User: How can a small helical binder cover a site where aromatic rings lie among charged and polar side chains? The target is a bacterial DUF4440 domain-containing protein, and the binder is a 70-residue minibinder.

Target: MKHTEGAEQAILAAAEQLVTAFSHHDREAYFAAFSADATFIFHNLDRRLTNRAEYEAEWALWETRDGFRVHACRSSDRNLQIAGGVGIFTHSVETQAEFGGEVSTSRERETIVFEKATDGRWLAIHEHLSRAE

Starting binder: NKYPPKEERKAFEDLKETVKRFIKYFGKKLAYEAVQKMKERAKRGEYTRASPEVQQEMAEFFEKVLEALQ

Folding the sequences together gives this model.
């Protein structure tokens, strides 16, 4: 279907932009990829974050308190499932990040759910991140 | 670039909390490796903003963390 093909390309482009912004530690571009009411489940937090502003606050604390910086992020094993107006993007990430003065490389599996906003952009409305051992 | 004494103690308490968050972020395996390095740096006096006394206390803290991560 032509609509699905166009949506697929747009969602994959949005995912690529999100990952690129993250890989460069570009906070402004990274958070611009999310809907204001997006929700987040991260393995390092004991609660779901209920909007983008809460994630922005955690990110800011990680930066100022913990010396958090992303040095690199590689995306692989990418898959997109489109159901109605929602795209479910999954991939594996290998992230080199600095935290507490120590640089380490971790591997994670990530689900990012995209929805088309009223202005036509595909924005992430949910992110779930889990550790891959 | 040494910490004043009161600020030195706060910085050490803050570091303890950052290490706990580091463990949550990276998981036990990567954290064990990193904390081993942190302990050795403290034992060698490489945290030069801290007094020798506090660096010894840091090394002791890191050792307790390693024991908990086993």
């Amino acid at each position: 279907m032509k609509h699905t093909e166009g949506a697929e390309q747009a969602i994959l482009a949005a995912a690529e932009q999100l990952v690129t912004a993250f890989s460069h530690h570009d906070r402004e571009a990274y958070f611009a990829a999310f809907s204001a009411d997006a929700t987040f489940i991260f393995h390092n937090l004991d609660r779901r974050l209920t909007n983008r502003a809460e994630y922005e606050a955690e990110w800011a604390l990680w930066e100022t308190r913990d010396g958090f910086r992303v040095h690199a992020c590689r995306s692989s094993d990418r898959n997109l499932q489109i159901a109605g107006g929602v795209g479910i993007f999954t991939h594996s990430v290998e992230t080199q990040a600095e935290f507490g003065g120590e640089v380490s490389t971790s591997r994670e599996r990530e689900t990012i759910v995209f929805e088309k906003a009223t202005d036509g952009r595909w924005l992430a409305i949910h992110e779930h991140l889990s550790r891959a051992e | 670039n040494k910490y004043p004494p009161k600020e030195e103690r706060k910085a050490f308490e803050d570091l303890k909390e950052t290490v706990k968050r580091f463990i949550k972020y990276f998981g036990k395996k990567l954290a064990y490796e990193a904390v081993q390095k942190m302990k050795e740096r403290a034992k060698r006096g490489e945290y030069t903003r801290a007094s020798p006394e506090v660096q010894q206390e840091m090394a002791e803290f890191f050792e307790k963390v390693l024991e908990a991560l086993q």

Reply: It has to shield greasy surface from water without leaving buried polar groups short of partners. All structures and binding effects here are computed rather than measured, and may be mistaken.

User: True or false: phenylalanine in place of the binder's Tyr25 strengthens binding.

Reply: True, predicted binding improves greatly. On helix 1, tyrosine lies against the target's Asn44, Phe68 and Phe99. Phenylalanine keeps those neighbours and adds Trp62, suggesting that this largely aromatic patch prefers a ring without a hydroxyl. This variant becomes the current lead, and each step builds on whichever design holds that place.

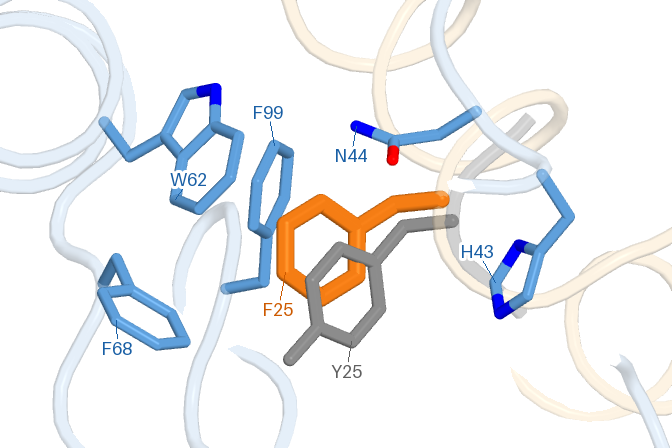
Phenylalanine (orange) in place of Tyr25 (gray), with target residues including Asn44, Trp62, Phe68 and Phe99 in blue. Only one of the repeated predictions is pictured each time, with dashes for its possible hydrogen bonds; the text follows the consensus of the predictions, so the two can differ.

User: Does isoleucine in place of Arg21 strengthen binding?

Reply: No, modelled binding gets much weaker. This helix 1 arginine forms a salt bridge with the target's Asp66 and rests against Phe99 and Arg65, despite the latter's like charge. Isoleucine cannot pair with an acid, which may be why the variant finds no reliable placement.

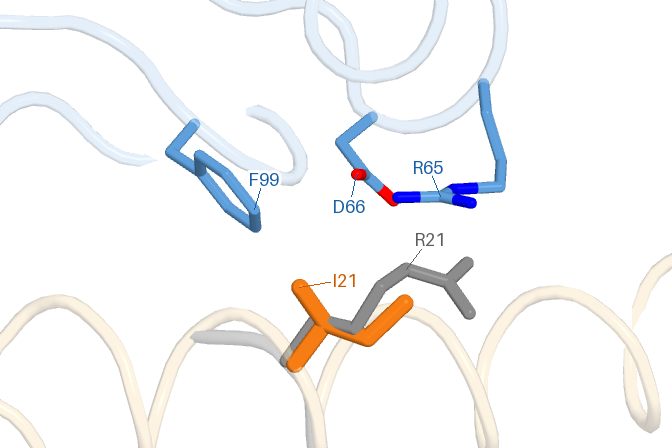
Isoleucine in place of Arg21, overlaid on the earlier pose beside target Arg65, Asp66 and Phe99.

User: If the current lead acquires asparagine in place of Arg21, which way does binding move?

Reply: Sharply downward, the prediction says, and the bound arrangement is uncertain. Asparagine is polar but short and neutral, so polarity alone seems a poor substitute for arginine's reach and charge at the target's Asp66.

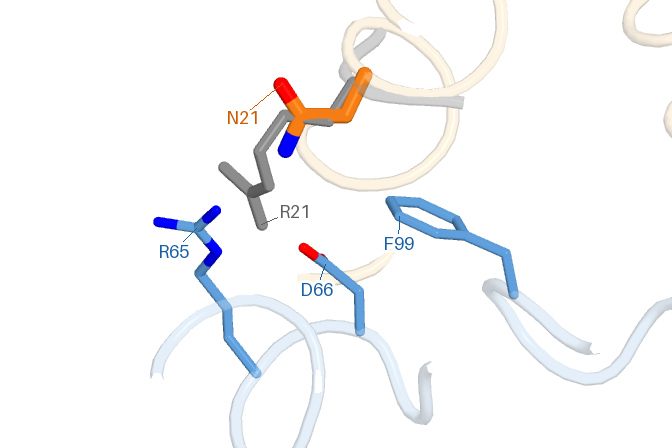
Asparagine in place of Arg21, overlaid on the earlier pose beside target Arg65, Asp66 and Phe99.

User: Does serine in place of Lys37 improve binding?

Reply: No, it makes predicted binding far worse. Lys37, on helix 2, only grazes the target's Glu102, yet the serine variant has no dependable docking position. Losing a long, positive side chain near that acid may matter, though so faint a contact hardly explains the size of the drop.

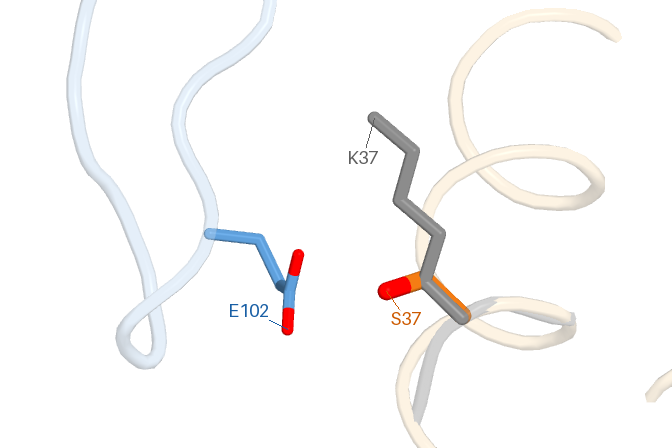
Serine in place of Lys37, superimposed on the earlier pose near target Glu102.

User: Does histidine in place of Lys29 make the binder stickier?

Reply: No, it is predicted to be less sticky. Neither side chain at this helix 2 position touches the target consistently, so the contacts leave the loss unexplained.

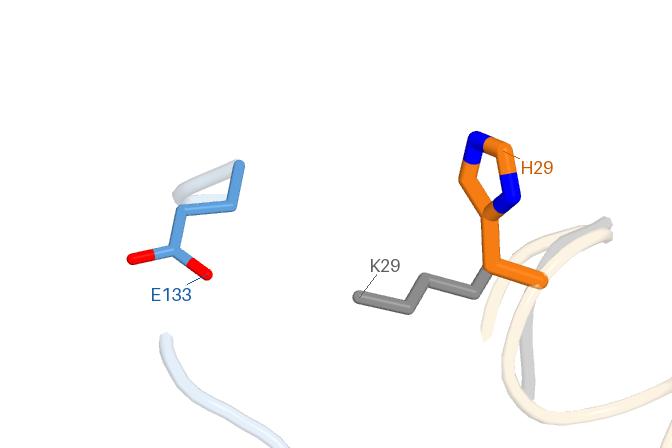
Histidine in place of Lys29, with target Glu133.

User: Is methionine in place of Phe22 deleterious to binding?

Reply: No, it is computed to be advantageous. Phenylalanine on helix 1 meets the target's Phe99 and Glu102, while methionine here meets only Phe99. Elsewhere, binder Leu30 gains target Ser104, while binder Thr18, Phe25 and Phe26 lose touch with target Phe99, Trp62 and Ser106, respectively. A flexible hydrophobic chain may fit more comfortably than a rigid ring, although the contacts show no obvious net gain. Met22 joins Phe25 in the current lead.

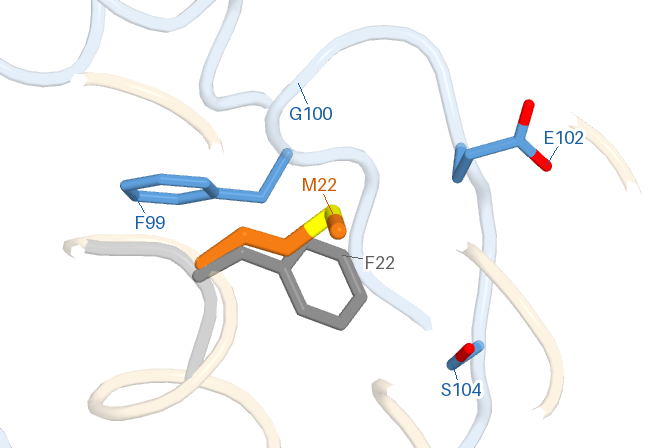
Methionine in place of Phe22, with target Phe99, Gly100, Glu102 and Ser104.

User: True or false: glutamate in place of Asp14 strengthens binding.

Reply: False; predicted binding is essentially unchanged. The mutation preserves the charge at a helix 1 position where neither acid has a lasting target contact. Asp14 stays.

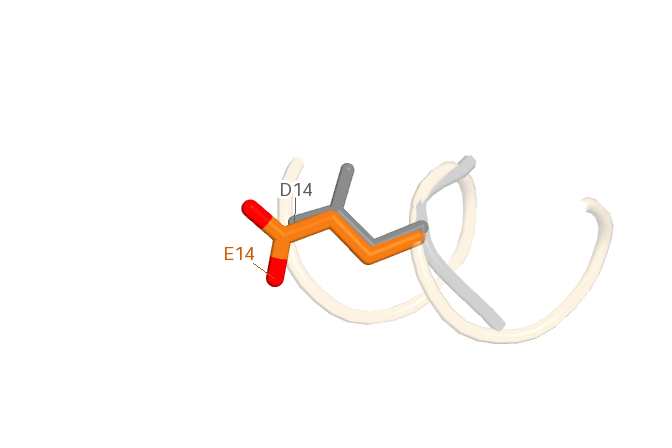
Glutamate in place of Asp14, with no target residue near enough to show.

User: Does tryptophan in place of Lys24 strengthen binding?

Reply: No, binding is expected to get far weaker. Lys24, on helix 1, leans on the target's Asn44 and makes a backbone hydrogen bond to Arg131. With tryptophan, no convincing complex emerges, perhaps because the bulky ring fits badly among these polar groups.

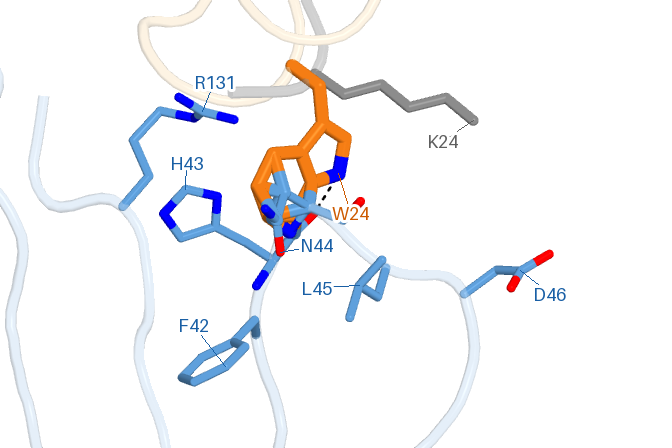
Tryptophan in place of Lys24, with target residues including His43, Asn44, Asp46 and Arg131.

User: Suppose the current lead takes glutamine in place of Met38. Where does binding go?

Reply: Most likely a long way down, by the prediction. Met38 reaches from helix 2 to the target's Glu102, whereas the glutamine variant cannot be placed with confidence. The side chains are similar in length, so methionine's nonpolar character probably matters, either against the glutamate's carbon chain or within the binder itself.

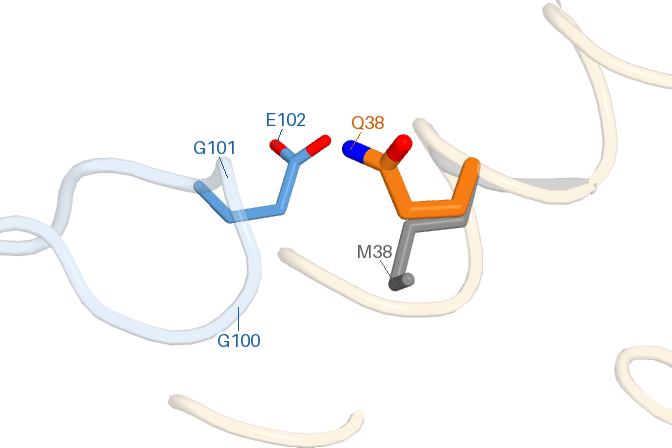
Glutamine in place of Met38, overlaid on the earlier pose near target Gly100, Gly101 and Glu102.

User: Does valine in place of Met22 improve binding?

Reply: No, modelled binding is much worse. Methionine lies against the target's Phe99, and with valine the docking becomes doubtful. Since phenylalanine also reaches that ring, valine may simply be too short, and its branching near the backbone is less suited to a helix.

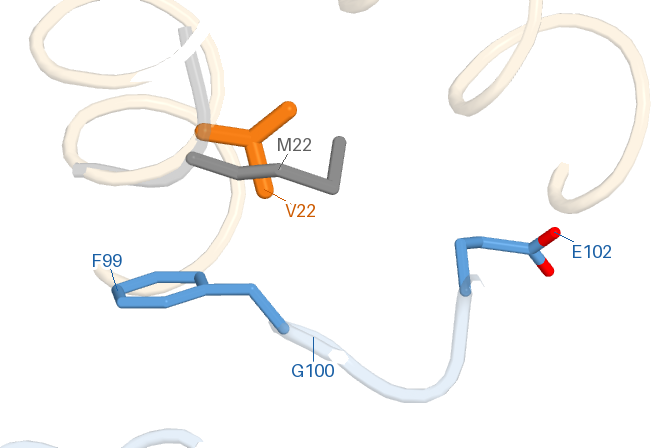
Valine in place of Met22, superimposed on the earlier pose near target Phe99, Gly100 and Glu102.

User: Now that Met22 is present, does asparagine in place of Arg21 make the binder stickier?

Reply: No, it is again predicted to be far less sticky. The binder adopts a different pose, in which asparagine has no regular partner. Arginine's salt bridge to target Asp66 and its packing against Arg65 and Phe99 are gone, and Met22 apparently cannot compensate.

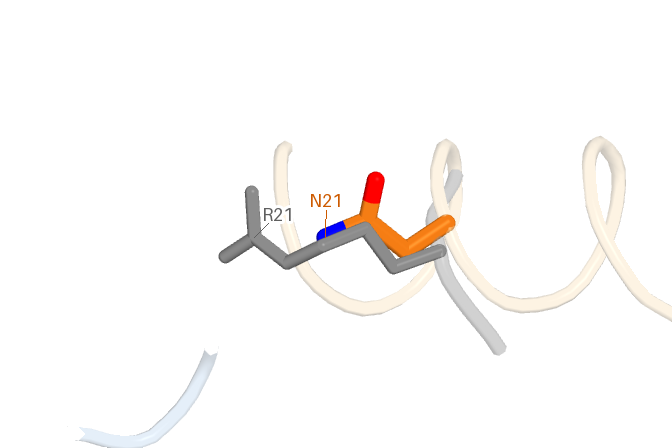
Asparagine in place of Arg21, with the old binder laid onto the new pose and no target residue close enough to draw.

User: Is valine in place of Phe25 deleterious?

Reply: Yes, severely so in the prediction. In the current lead, Phe25 nestles against the target's Asn44, Phe68 and Phe99, with a backbone hydrogen bond to Arg131. Valine yields no trustworthy pose, suggesting that a small hydrophobic group cannot fill the ring's space.

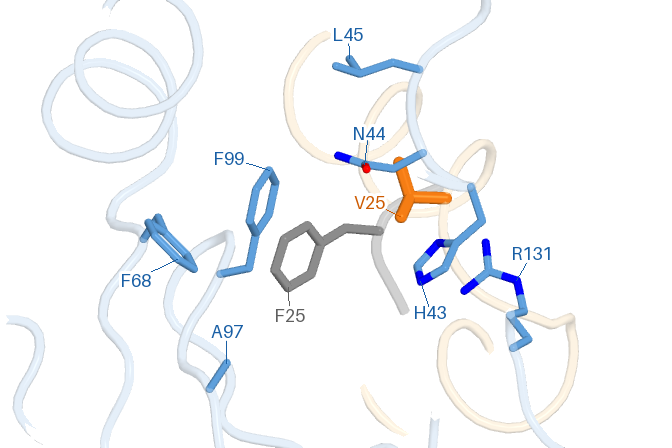
Valine in place of Phe25, overlaid on the earlier pose among target Asn44, Phe68, Phe99 and Arg131.

User: True or false: arginine in place of Phe25 strengthens binding.

Reply: False; computed binding gets far weaker, with no clear bound arrangement. Arginine has ample length, but it would bring a charge between the target's Phe68 and Phe99, where shedding its water is probably costly.

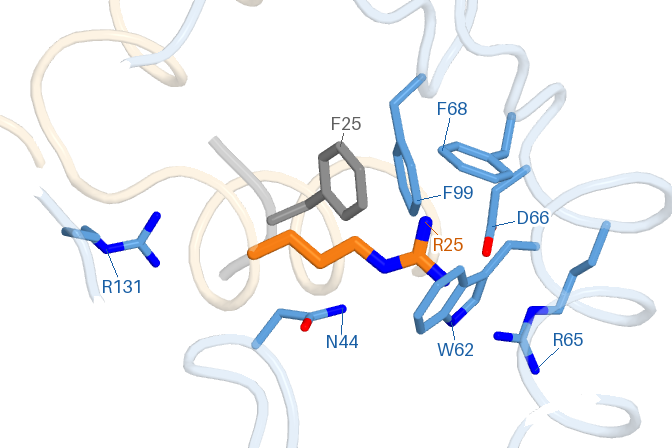
Arginine in place of Phe25, overlaid on the earlier pose among target Trp62, Asp66, Phe68 and Phe99.

User: Does isoleucine in place of Lys24 strengthen binding?

Reply: No, predicted binding gets weaker. Isoleucine retains the contact with target Asn44 and the backbone hydrogen bond to Arg131. Binder Thr18 even regains target Phe99, and binder Phe26 adds a backbone hydrogen bond to Arg131. The contacts therefore do not explain the loss, though together with the tryptophan result it hints that a flexible, charged chain suits this spot.

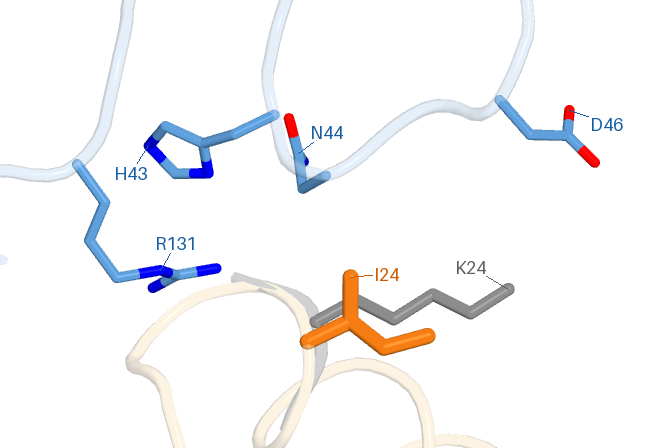
Isoleucine in place of Lys24, with target His43, Asn44, Asp46 and Arg131.

User: If the current lead acquires alanine in place of Phe25, which direction does binding move?

Reply: Steeply downward, as modelled, and the binder's position is left unresolved. A methyl group offers little of the surface that the ring presents to the target's Asn44, Phe68 and Phe99. As with valine, lost packing is the likely cause.

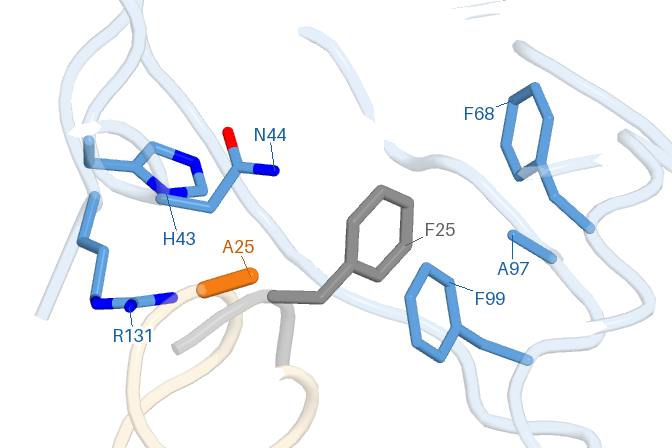
Alanine in place of Phe25, superimposed on the earlier pose among target Asn44, Phe68 and Phe99.

User: Does histidine in place of Lys37 improve binding?

Reply: Yes, predicted binding improves. Where lysine merely brushes the target's Glu102, histidine rests against it and forms a hydrogen bond, while binder Thr18 recovers its contact with target Phe99. The ring plausibly holds a hydrogen-bond donor farther out than serine can, and more steadily than lysine does. His37 is carried forward with Met22 and Phe25.

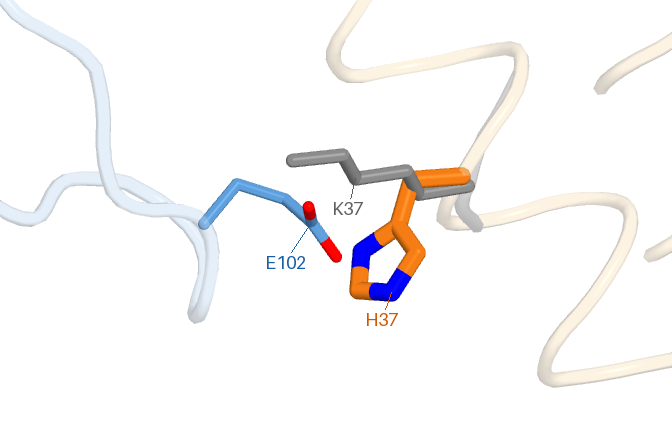
Histidine in place of Lys37, with target Glu102.

User: Does leucine in place of Arg21 make this binder stickier?

Reply: No, it is expected to be much less sticky, and no reliable complex appears. Leucine suits a helix and could offer packing to the target's Phe99, but like isoleucine and asparagine it cannot form a salt bridge with Asp66. That shared loss is the simplest explanation.

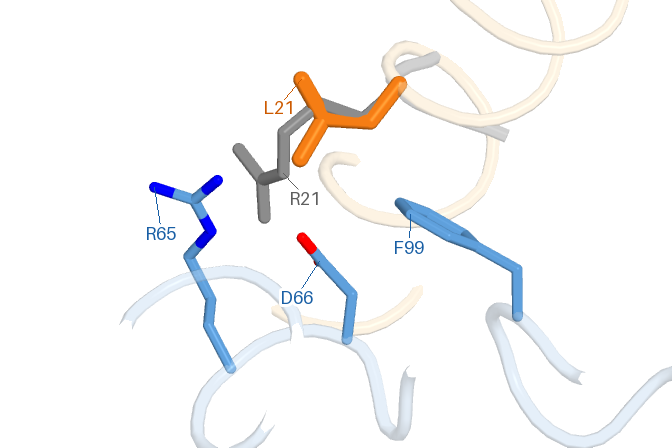
Leucine in place of Arg21, overlaid on the earlier pose beside target Arg65, Asp66 and Phe99.

User: Is serine in place of Arg41 deleterious?

Reply: Yes, the predicted harm is large. From helix 2, Arg41 forms a salt bridge with the target's Glu102 and a hydrogen bond to the backbone of Gly101. Serine is uncharged and probably too short to reach that loop, and the variant has no well-defined placement.

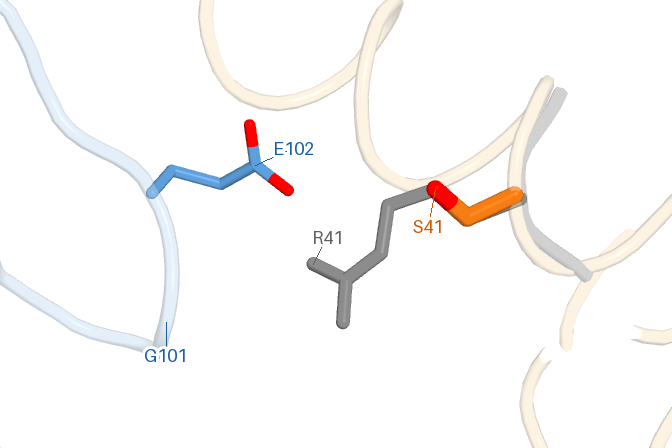
Serine in place of Arg41, superimposed on the earlier pose near target Gly101 and Glu102.

User: True or false: arginine in place of Thr18 strengthens binding.

Reply: False; modelled binding gets weaker. Thr18, on helix 1, hydrogen-bonds to the target's Asp66 and sits against both it and Phe99. Arginine still touches Asp66, but trades the other interactions for a hydrogen bond to the backbone of target Arg65 and contact with Gly100. It forms no salt bridge despite the nearby acid, so compact threonine seems the better geometric match.

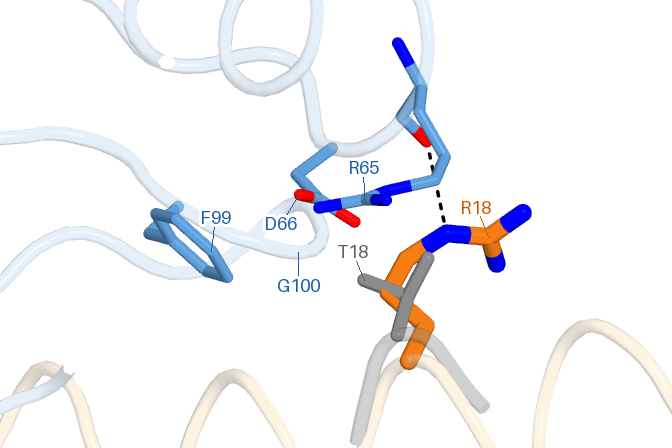
Arginine in place of Thr18, with target Arg65, Asp66, Phe99 and Gly100.

User: Which design ranks highest overall?

Reply: The one carrying Met22, Phe25 and His37, which has a confidently modelled interface and is predicted to bind far better than the start.

Final binder: NKYPPKEERKAFEDLKETVKRMIKFFGKKLAYEAVQHMKERAKRGEYTRASPEVQQEMAEFFEKVLEALQ

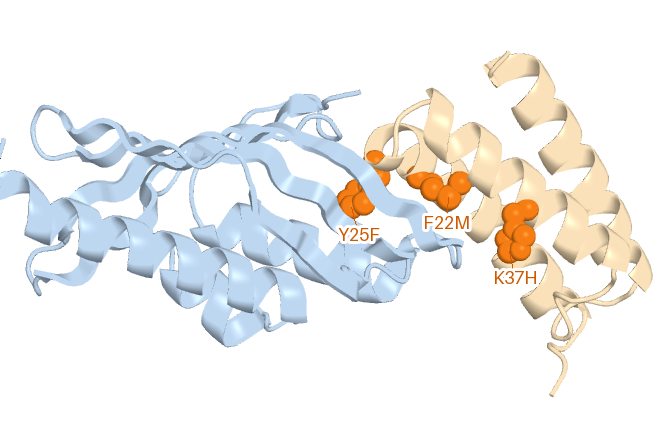
The whole final complex, with the target pale blue, the binder pale orange and the changed side chains Met22, Phe25 and His37 as orange spheres.

User: What does this target want from a binder?

Reply: The predictions favor a hydrophobic centre around the target's Phe68 and Phe99. Binder position 25 does best with phenylalanine, a ring without a polar tip, and position 22 with long, flexible methionine. Binder Phe26 also covers Phe99, though no step tests it.

Around that centre, they favor well-placed partners for the target's acids. Binder Thr18 and Arg21 give Asp66 a hydrogen bond and a salt bridge. Binder His37 and Arg41 do the same for Glu102, with Met38 adding nonpolar packing. Lysine is preferred at binder position 24, beside the target's Asn44 and Arg131.

On the binder, the predictions argue against small or charged residues at 25, valine at 22, neutral replacements for Arg21, serine at 37 or 41, glutamine at 38, bulky hydrophobic groups at 24 and arginine at 18. Even Lys29, with no steady contact, fares better than histidine, so positions outside the interface also deserve care.